# Side-chain replacements in a minibinder against an Hsp20/alpha crystallin family protein

A tyrosine on the first helix of the target, an Hsp20/alpha crystallin family protein from Polyangiaceae, lay where two helices of a 63-residue minibinder met. Every structure and outcome described here was computed, and none was measured in an experiment.

Target sequence: MLNVEQAIAEVASVYQSLTGRAIKPGRYELPPEVDPASHAESHYRQFKALLEQKARVAVDPRGKGGETPLPPPVDVVELEREVRVMVDVPGCPREQLAVSVTGDALTIRGERGASRSLAGMMRLEERRKGPILRTIALPPRARREGIEATLRDGVLTIAIPTDGQGNDATEVPIDVK

Starting binder: MEELLKFILKILDKFKNKDSEELRNAKKYTKVMLEYYRKNGEDIIYEMESFLPYIFYVMRKLQ

Here is the predicted structure of the unmutated complex.
Amino acid sequence: MLNVEQAIAEVASVYQSLTGRAIKPGRYELPPEVDPASHAESHYRQFKALLEQKARVAVDPRGKGGETPLPPPVDVVELEREVRVMVDVPGCPREQLAVSVTGDALTIRGERGASRSLAGMMRLEERRKGPILRTIALPPRARREGIEATLRDGVLTIAIPTDGQGNDATEVPIDVK
Amino acid sequence: MEELLKFILKILDKFKNKDSEELRNAKKYTKVMLEYYRKNGEDIIYEMESFLPYIFYVMRKLQ
Repeated sequence: MLNVEQAIAEVASVYQSLTGRAIKPGRYELPPEVDPASHAESHYRQFKALLEQKARVAVDPRGKGGETPLPPPVDVVELEREVRVMVDVPGCPREQLAVSVTGDALTIRGERGASRSLAGMMRLEERRKGPILRTIALPPRARREGIEATLRDGVLTIAIPTDGQGNDATEVPIDVK
Repeated sequence: MEELLKFILKILDKFKNKDSEELRNAKKYTKVMLEYYRKNGEDIIYEMESFLPYIFYVMRKLQ
């Protein structure tokens, strides 16, 4: 008989061994009005779309390390009249972030990890550094105008109104406040 | 990382007596992660941290 809690603990332990990062084996919480099967299908589709998007814009992953941009973590929330995108970019200065919309894609670019001038021996180095690239598919009704982006406490929040007609290839840069 | 994803697939395969859309989607998701890892190497940490809590949810639901 499968012991689910033991299997979860083993997976989390192996992940921590591989990455140094902890995943709490806790309960995944759904909003109360969401059908779990529909949520699971939507999550899978969004994740697959994001992976395909990364493959299209990433440089050759067989190239040298440090040249491949790392995608930052993202939450996407669909609200009544906007889509809100929240991107974890700790340590990325505002001046190193670029946000733009091209066609039906939102693109976040940046550079994380300023040049180090410390004299010493690196004893542990786990922080994510280097270039950032993330591309997120927008819904068809996403408006190209009125998009706002703010950076606060290492989180880039992008608010995209959803009452428009997204249909052209012109890149629209978005000022990060 | 590849061996961990294969291990997760083996765990999900032990629920064969449960016919649910959540299980099918969890298996699809795991296979997509494995394929992506094979193409891109160790650059899946952020994706894994969204993936693993979802997989744990499915395992508990099917328990």

That tyrosine, the target's Tyr15, touched binder Met1, Leu4, Met48 and Leu52 and formed a hydrogen bond with binder Glu49. The binder's second helix lay along another target helix bearing Tyr44, Phe47 and Leu51. All replacements were made in the binder, each variant starting from the best design so far and being compared with it.

## 1. Positions 8, 15 and 46

Changing isoleucine 8 to tryptophan, phenylalanine 15 to tyrosine and tyrosine 46 to glutamine gave a variant predicted to bind worse. The original side chains had rested against target Val11, Leu2 with Val4, and Pro73, respectively. The variant could not be placed reliably, so crowding by the tryptophan remained only one possible explanation. The starting design was kept.

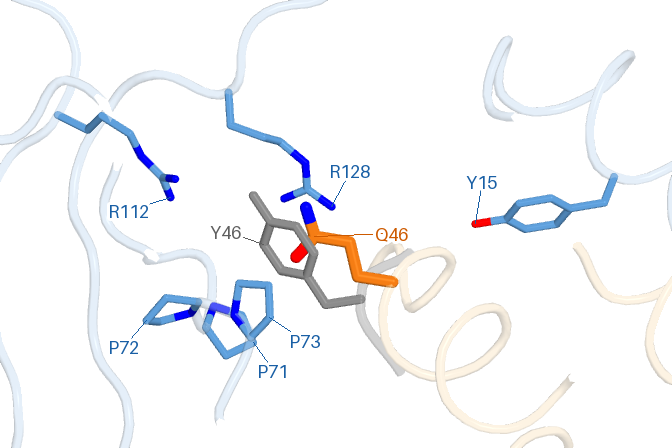
Tyrosine 46 to glutamine, overlaid on the earlier pose near target Pro71, Pro72 and Pro73, with the old side chain gray, the new one orange and target residues blue. Dashes in these pictures mark polar contacts in a single prediction; only those that persist from model to model count as bonds in the text.

## 2. Position 40

Asparagine 40 to leucine left predicted binding about the same. The asparagine on the second helix had no consistent partner, and leucine only grazed target Lys54, apparently adding too little buried surface to matter. It was not retained.

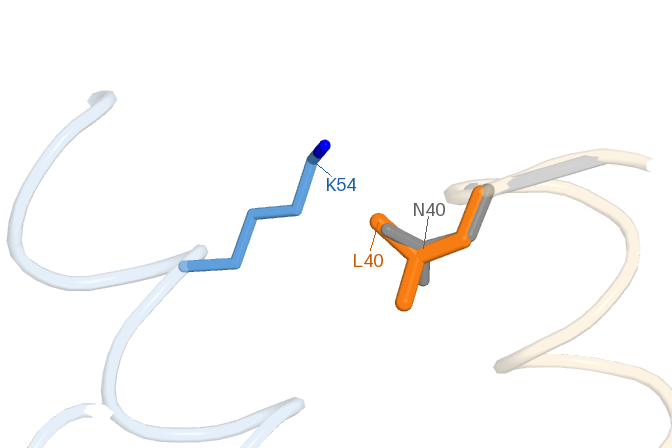
Asparagine 40 to leucine beside target Lys54, with the old binder overlaid on the new pose.

## 3. Position 50

Serine 50 to threonine also made no appreciable difference to the prediction. On the third helix, a hydrogen bond to target His43 gave way to a marginal contact, suggesting that the bond had contributed little. Serine stayed.

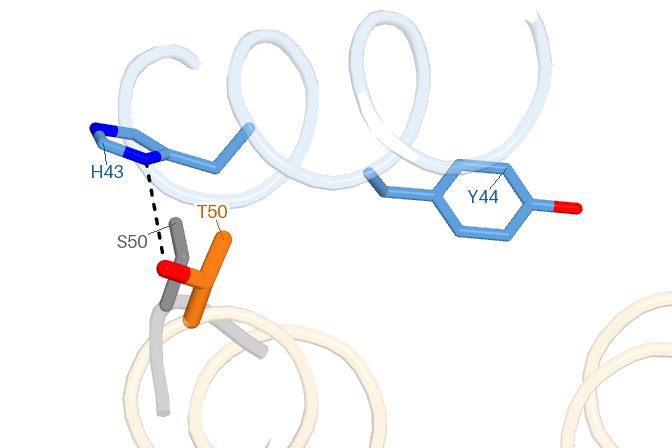
Serine 50 to threonine, shown with target His43 and Tyr44.

## 4. Positions 4, 29 and 60

With leucine 4 to arginine, tyrosine 29 to asparagine and arginine 60 to tyrosine, the binder was predicted to bind worse. Binder Leu4 had nestled among target Val11, Val14, Tyr15 and Leu18, Tyr29 had covered target Tyr44 and Phe47, and Arg60 had paired with target Glu5. No dependable pose emerged, and the variant was discarded. Charged or polar groups plausibly suited the two hydrophobic patches poorly.

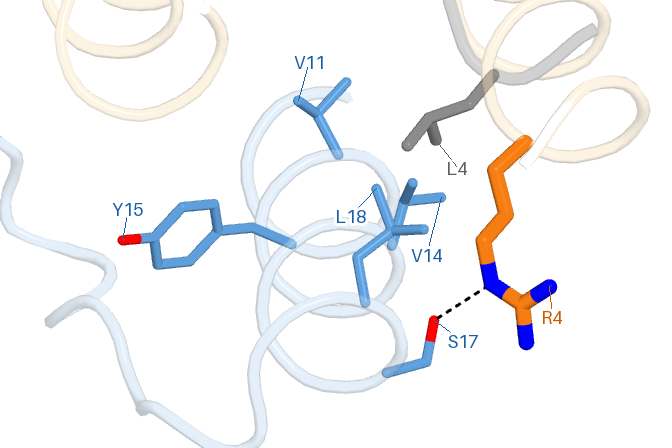
Leucine 4 to arginine among target Val11, Val14, Tyr15 and Leu18.

## 5. Positions 45 and 60

Isoleucine 45 to glutamine with arginine 60 to tyrosine was predicted to bind about as well as before. Glutamine preserved the contacts with target Thr19 and Arg21 and the backbone hydrogen bond to target Tyr15. Tyrosine traded the salt bridge for packing against target Val4, Glu5 and Ile8. Neither was kept, but this tolerance pointed to positions 4 and 29 as likelier causes of the previous loss.

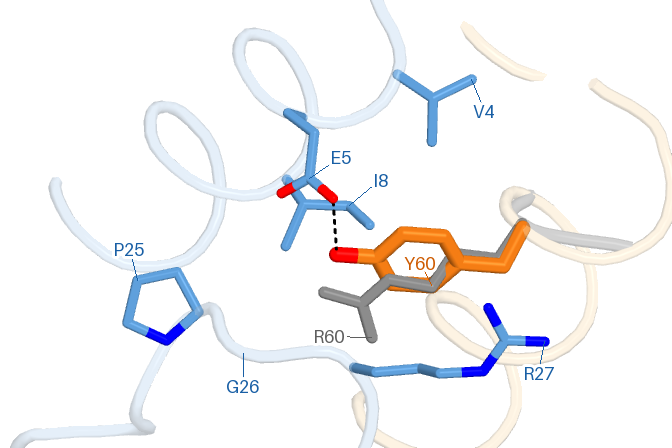
Arginine 60 to tyrosine near target Val4, Glu5 and Ile8, with the old binder overlaid on the new pose.

## 6. Position 22

Predicted binding was essentially unchanged by glutamate 22 to tyrosine. The glutamate had made no lasting contact, and the ring merely brushed target Ala37 and Ala40, probably too lightly to help. The starting design remained the best design so far.

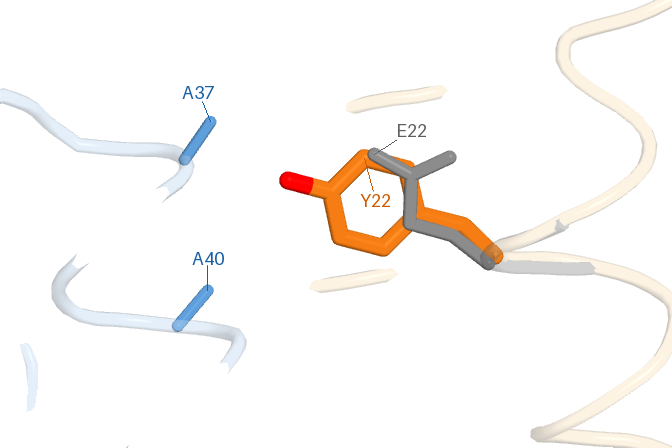
Glutamate 22 to tyrosine near target Ala37 and Ala40, with the old binder overlaid on the new pose.

## 7. Positions 4, 11 and 49

A variant combining leucine 4 to aspartate, isoleucine 11 to valine and glutamate 49 to tyrosine was predicted to bind worse. It found no convincing pose and was dropped. Charge had again entered the hydrophobic site of binder Leu4, while the side chain against target Leu2 and Ala7 was shortened and the carboxylate that bonded to target Tyr15 and Arg21 was removed. Any of these could have contributed.

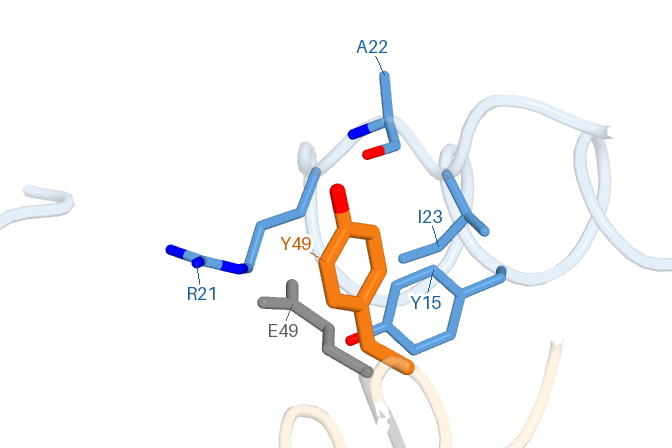
Glutamate 49 to tyrosine, overlaid on the earlier pose beside target Tyr15, Arg21 and Ile23.

## 8. Position 25

Asparagine 25 to tyrosine was predicted to bind better. Where asparagine had found no regular partner, the ring lay against target Ala40, Glu41 and Tyr44, and nearby binder Glu21 and Glu22 reached target Ala37 and Pro36. The larger side chain seemed to fill unused space between the helices. This replacement, made alone, was carried forward.

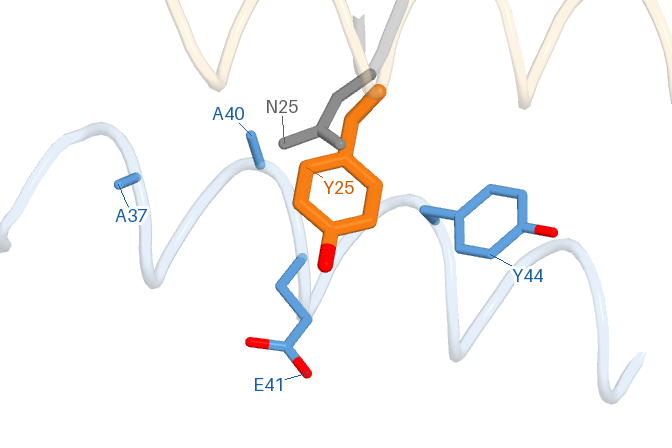
Asparagine 25 to tyrosine, shown with target Ala37, Ala40, Glu41 and Tyr44.

## 9. Positions 21, 40 and 50

The design carrying glutamate 21 to lysine, asparagine 40 to tyrosine and serine 50 to phenylalanine was predicted to bind better. Position 21, previously against target Ala37, formed a salt bridge with target Glu41, to which binder Tyr25 now hydrogen-bonded as well. The other positions had lacked stable contacts in the preceding design. Binder Tyr40 now lay on target Leu51 and Lys54, while Phe50 reached among target Tyr28, His43, Ala137 and Leu138.

Both rings covered surface that leucine and threonine had scarcely engaged, a plausible source of the gain, although no replacement was isolated. All three entered the best design so far.

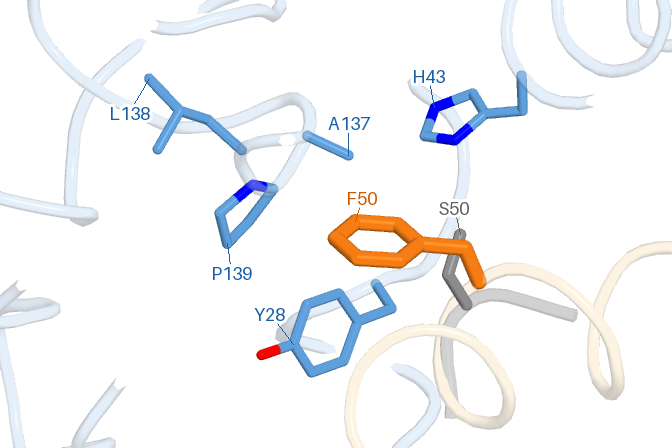
Serine 50 to phenylalanine among target Tyr28, His43, Ala137 and Leu138, with the old binder overlaid on the new pose.

## 10. Positions 22, 25 and 50

After glutamate 22 to isoleucine, tyrosine 25 to glutamine and phenylalanine 50 to asparagine, the binder was predicted to bind far worse. Position 22 left target Ala37 and only skimmed Pro36. Glutamine kept the hydrogen bond to target Glu41 but lost the packing on Tyr44, suggesting that the bond could not substitute for the ring. Asparagine abandoned the phenylalanine's contacts, and binder Tyr46 lost its hold on target Val76 and Ala137. The variant was set aside.

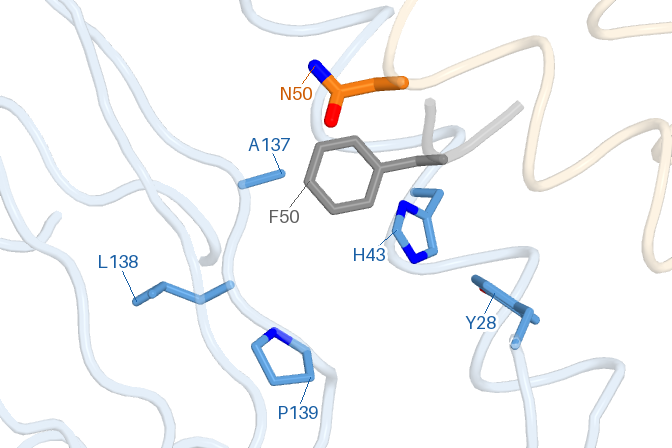
Phenylalanine 50 to asparagine, shown with target Tyr28, His43, Ala137 and Leu138.

## 11. Positions 35 and 52

Glutamate 35 to valine together with leucine 52 to alanine was predicted to bind worse. Valine maintained the contact with target Leu51, whereas alanine lost target Tyr15 and scarcely reached Ile23. A gap left by the shorter side chain at position 52 was the likelier cause. Neither replacement was adopted.

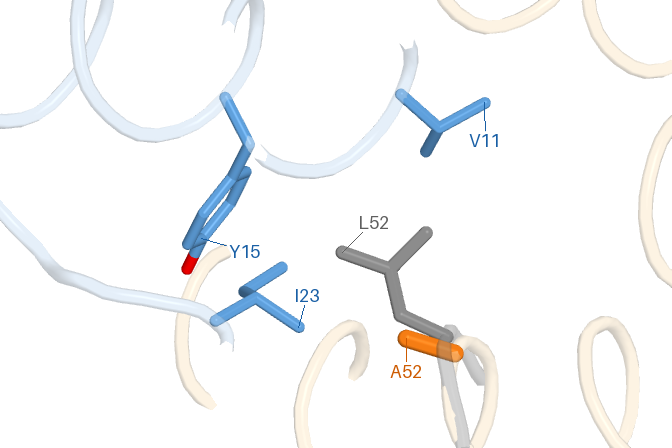
Leucine 52 to alanine near target Val11, Tyr15 and Ile23.

## 12. Positions 14 and 59

Predicted binding improved with lysine 14 to leucine and methionine 59 to phenylalanine. Leucine turned a glancing contact with target Leu2 into hydrophobic packing. Phenylalanine rested on target Ile8, where methionine had also reached Val4 and Ala7, so its contacts offered no obvious explanation. Both were carried forward.

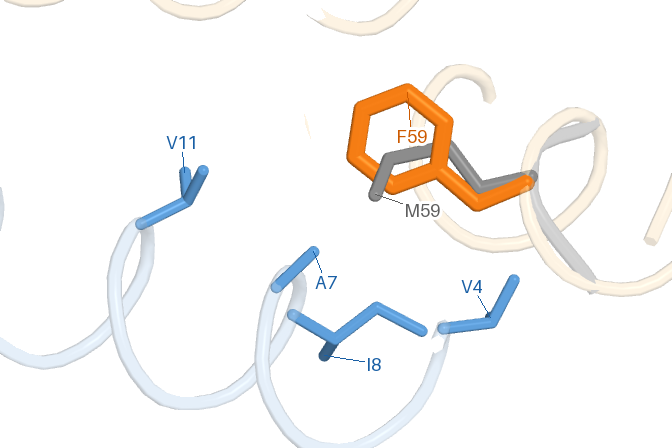
Methionine 59 to phenylalanine near target Val4, Ala7, Ile8 and Val11.

## 13. Positions 14, 40 and 49

Leucine 14 to phenylalanine, tyrosine 40 to lysine and glutamate 49 to isoleucine produced a variant predicted to bind far worse. Phenylalanine still met target Leu2. Lysine lost target Leu51 and only approached Ala58 and the like-charged Lys54. Isoleucine kept a contact with target Tyr28 but could not hydrogen-bond to Tyr15. The latter two replacements therefore seemed the more damaging, and none was kept.

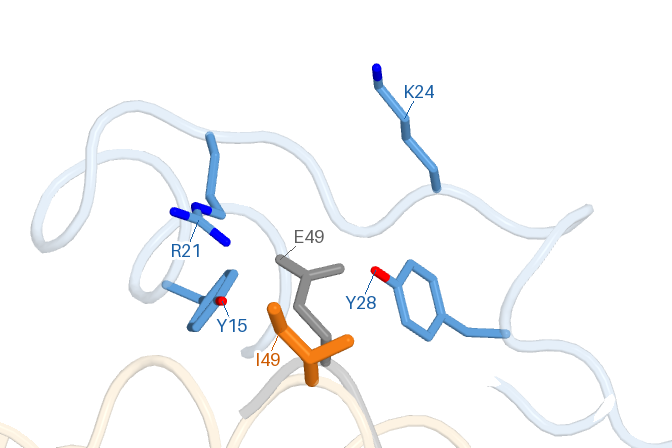
Glutamate 49 to isoleucine, shown with target Tyr15, Arg21 and Tyr28.

## 14. Positions 29, 44 and 56

The combination of tyrosine 29 to asparagine, isoleucine 44 to phenylalanine and phenylalanine 56 to methionine was predicted to bind far worse. Asparagine lost target His43, though it still touched Tyr44 and hydrogen-bonded to the backbone of Ala40 and Tyr44. In the binder's loop, Phe44 made fuller contact with target Phe47. Methionine retained target Ile8 and Ile23 but exchanged Val11 for Ala12. The new contacts apparently did not compensate for the lost rings, and the variant was rejected.

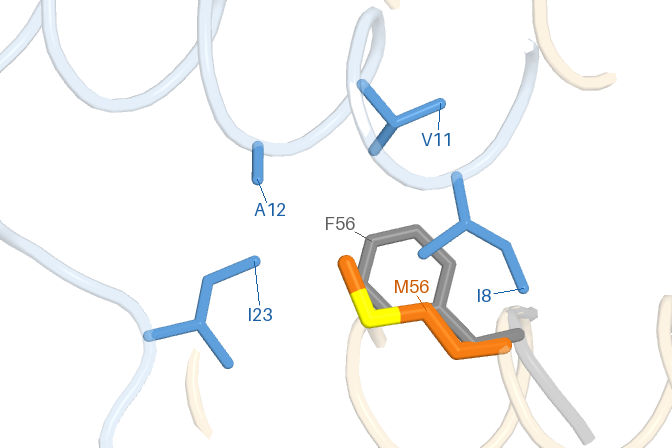
Phenylalanine 56 to methionine among target Ile8, Val11, Ala12 and Ile23.

## 15. Positions 14 and 45

Little changed in predicted binding with leucine 14 to lysine and isoleucine 45 to serine. Lysine loosened the contact with target Leu2, and serine gave up packing on target Thr19 and Arg21 while making a backbone hydrogen bond to Tyr15. This hinted that binder Phe59 had mattered more than Leu14 in variant 12, although the serine clouded the comparison. The best design so far stood.

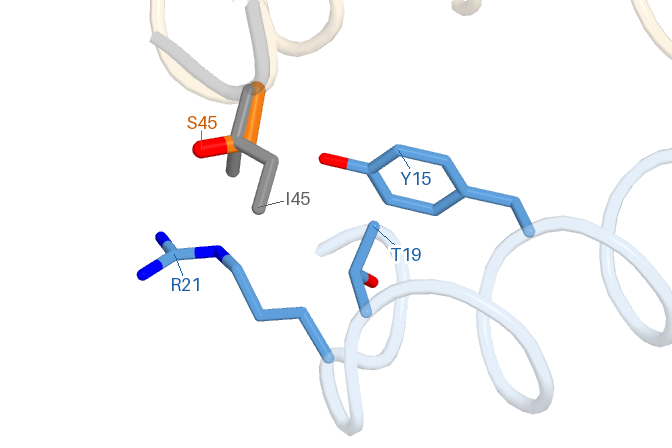
Isoleucine 45 to serine near target Tyr15, Thr19 and Arg21.

## 16. Positions 54 and 59

Tyrosine 54 to arginine with phenylalanine 59 to threonine was predicted to bind worse. Arginine left target Pro36, Ala37 and Ala40 for Leu30, and threonine made only faint contact with target Val4 and Ile8. Each probably uncovered nonpolar surface, and neither was retained.

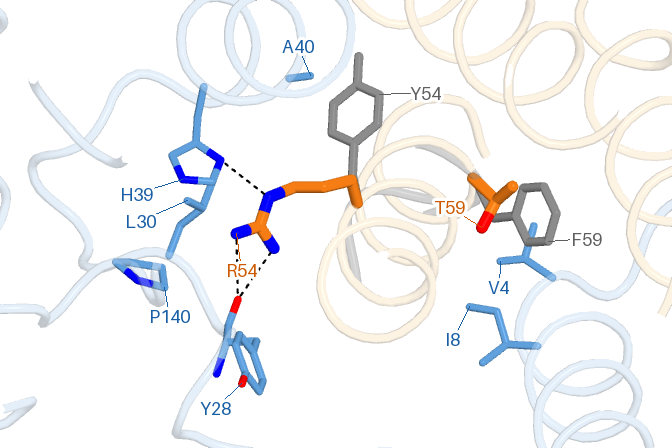
Tyrosine 54 to arginine and phenylalanine 59 to threonine, shown with target Val4, Ile8, Leu30 and Ala40.

## The resulting design and what the predictions favored

Variant 12 was the best overall. It carried Leu14, Lys21, Tyr25, Tyr40, Phe50 and Phe59, had a confidently modelled interface, and was predicted to bind far better than the start.

Final binder: MEELLKFILKILDLFKNKDSKELRYAKKYTKVMLEYYRKYGEDIIYEMEFFLPYIFYVFRKLQ

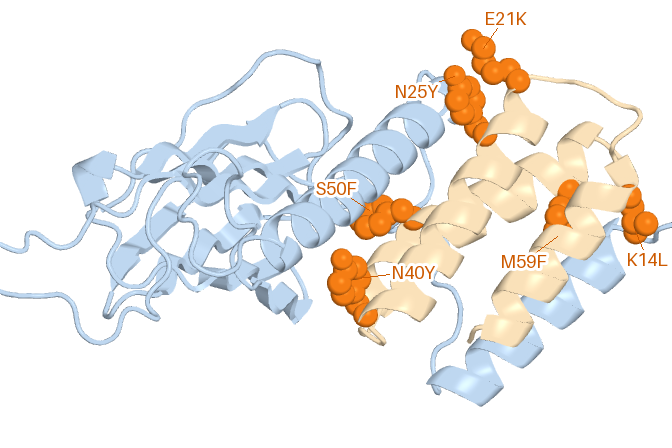
The final complex, with the target pale blue, the binder pale orange and side chains differing from the start as orange spheres.

The predictions favored large nonpolar and aromatic side chains along the target's helices. The clearest case was binder Tyr25, beside target Glu41. Evidence from combined replacements supported tyrosines at binder positions 29, 40 and 54, facing target Tyr44, Leu51 and Pro36, respectively, and Phe50 between target His43 and Leu138. Along the target's first helix, it supported binder Leu4, Leu52, Phe56 and Phe59, with Glu49 hydrogen-bonded to target Tyr15.

Binder positions 14, 45 and 60 appeared more tolerant, and replacements that merely grazed the target brought no predicted benefit. The changes to avoid, though seen only in combinations, were charge at position 4, shortening of Leu52, loss of the Glu49 carboxylate, and exchange of the well-packed rings for small or charged side chains.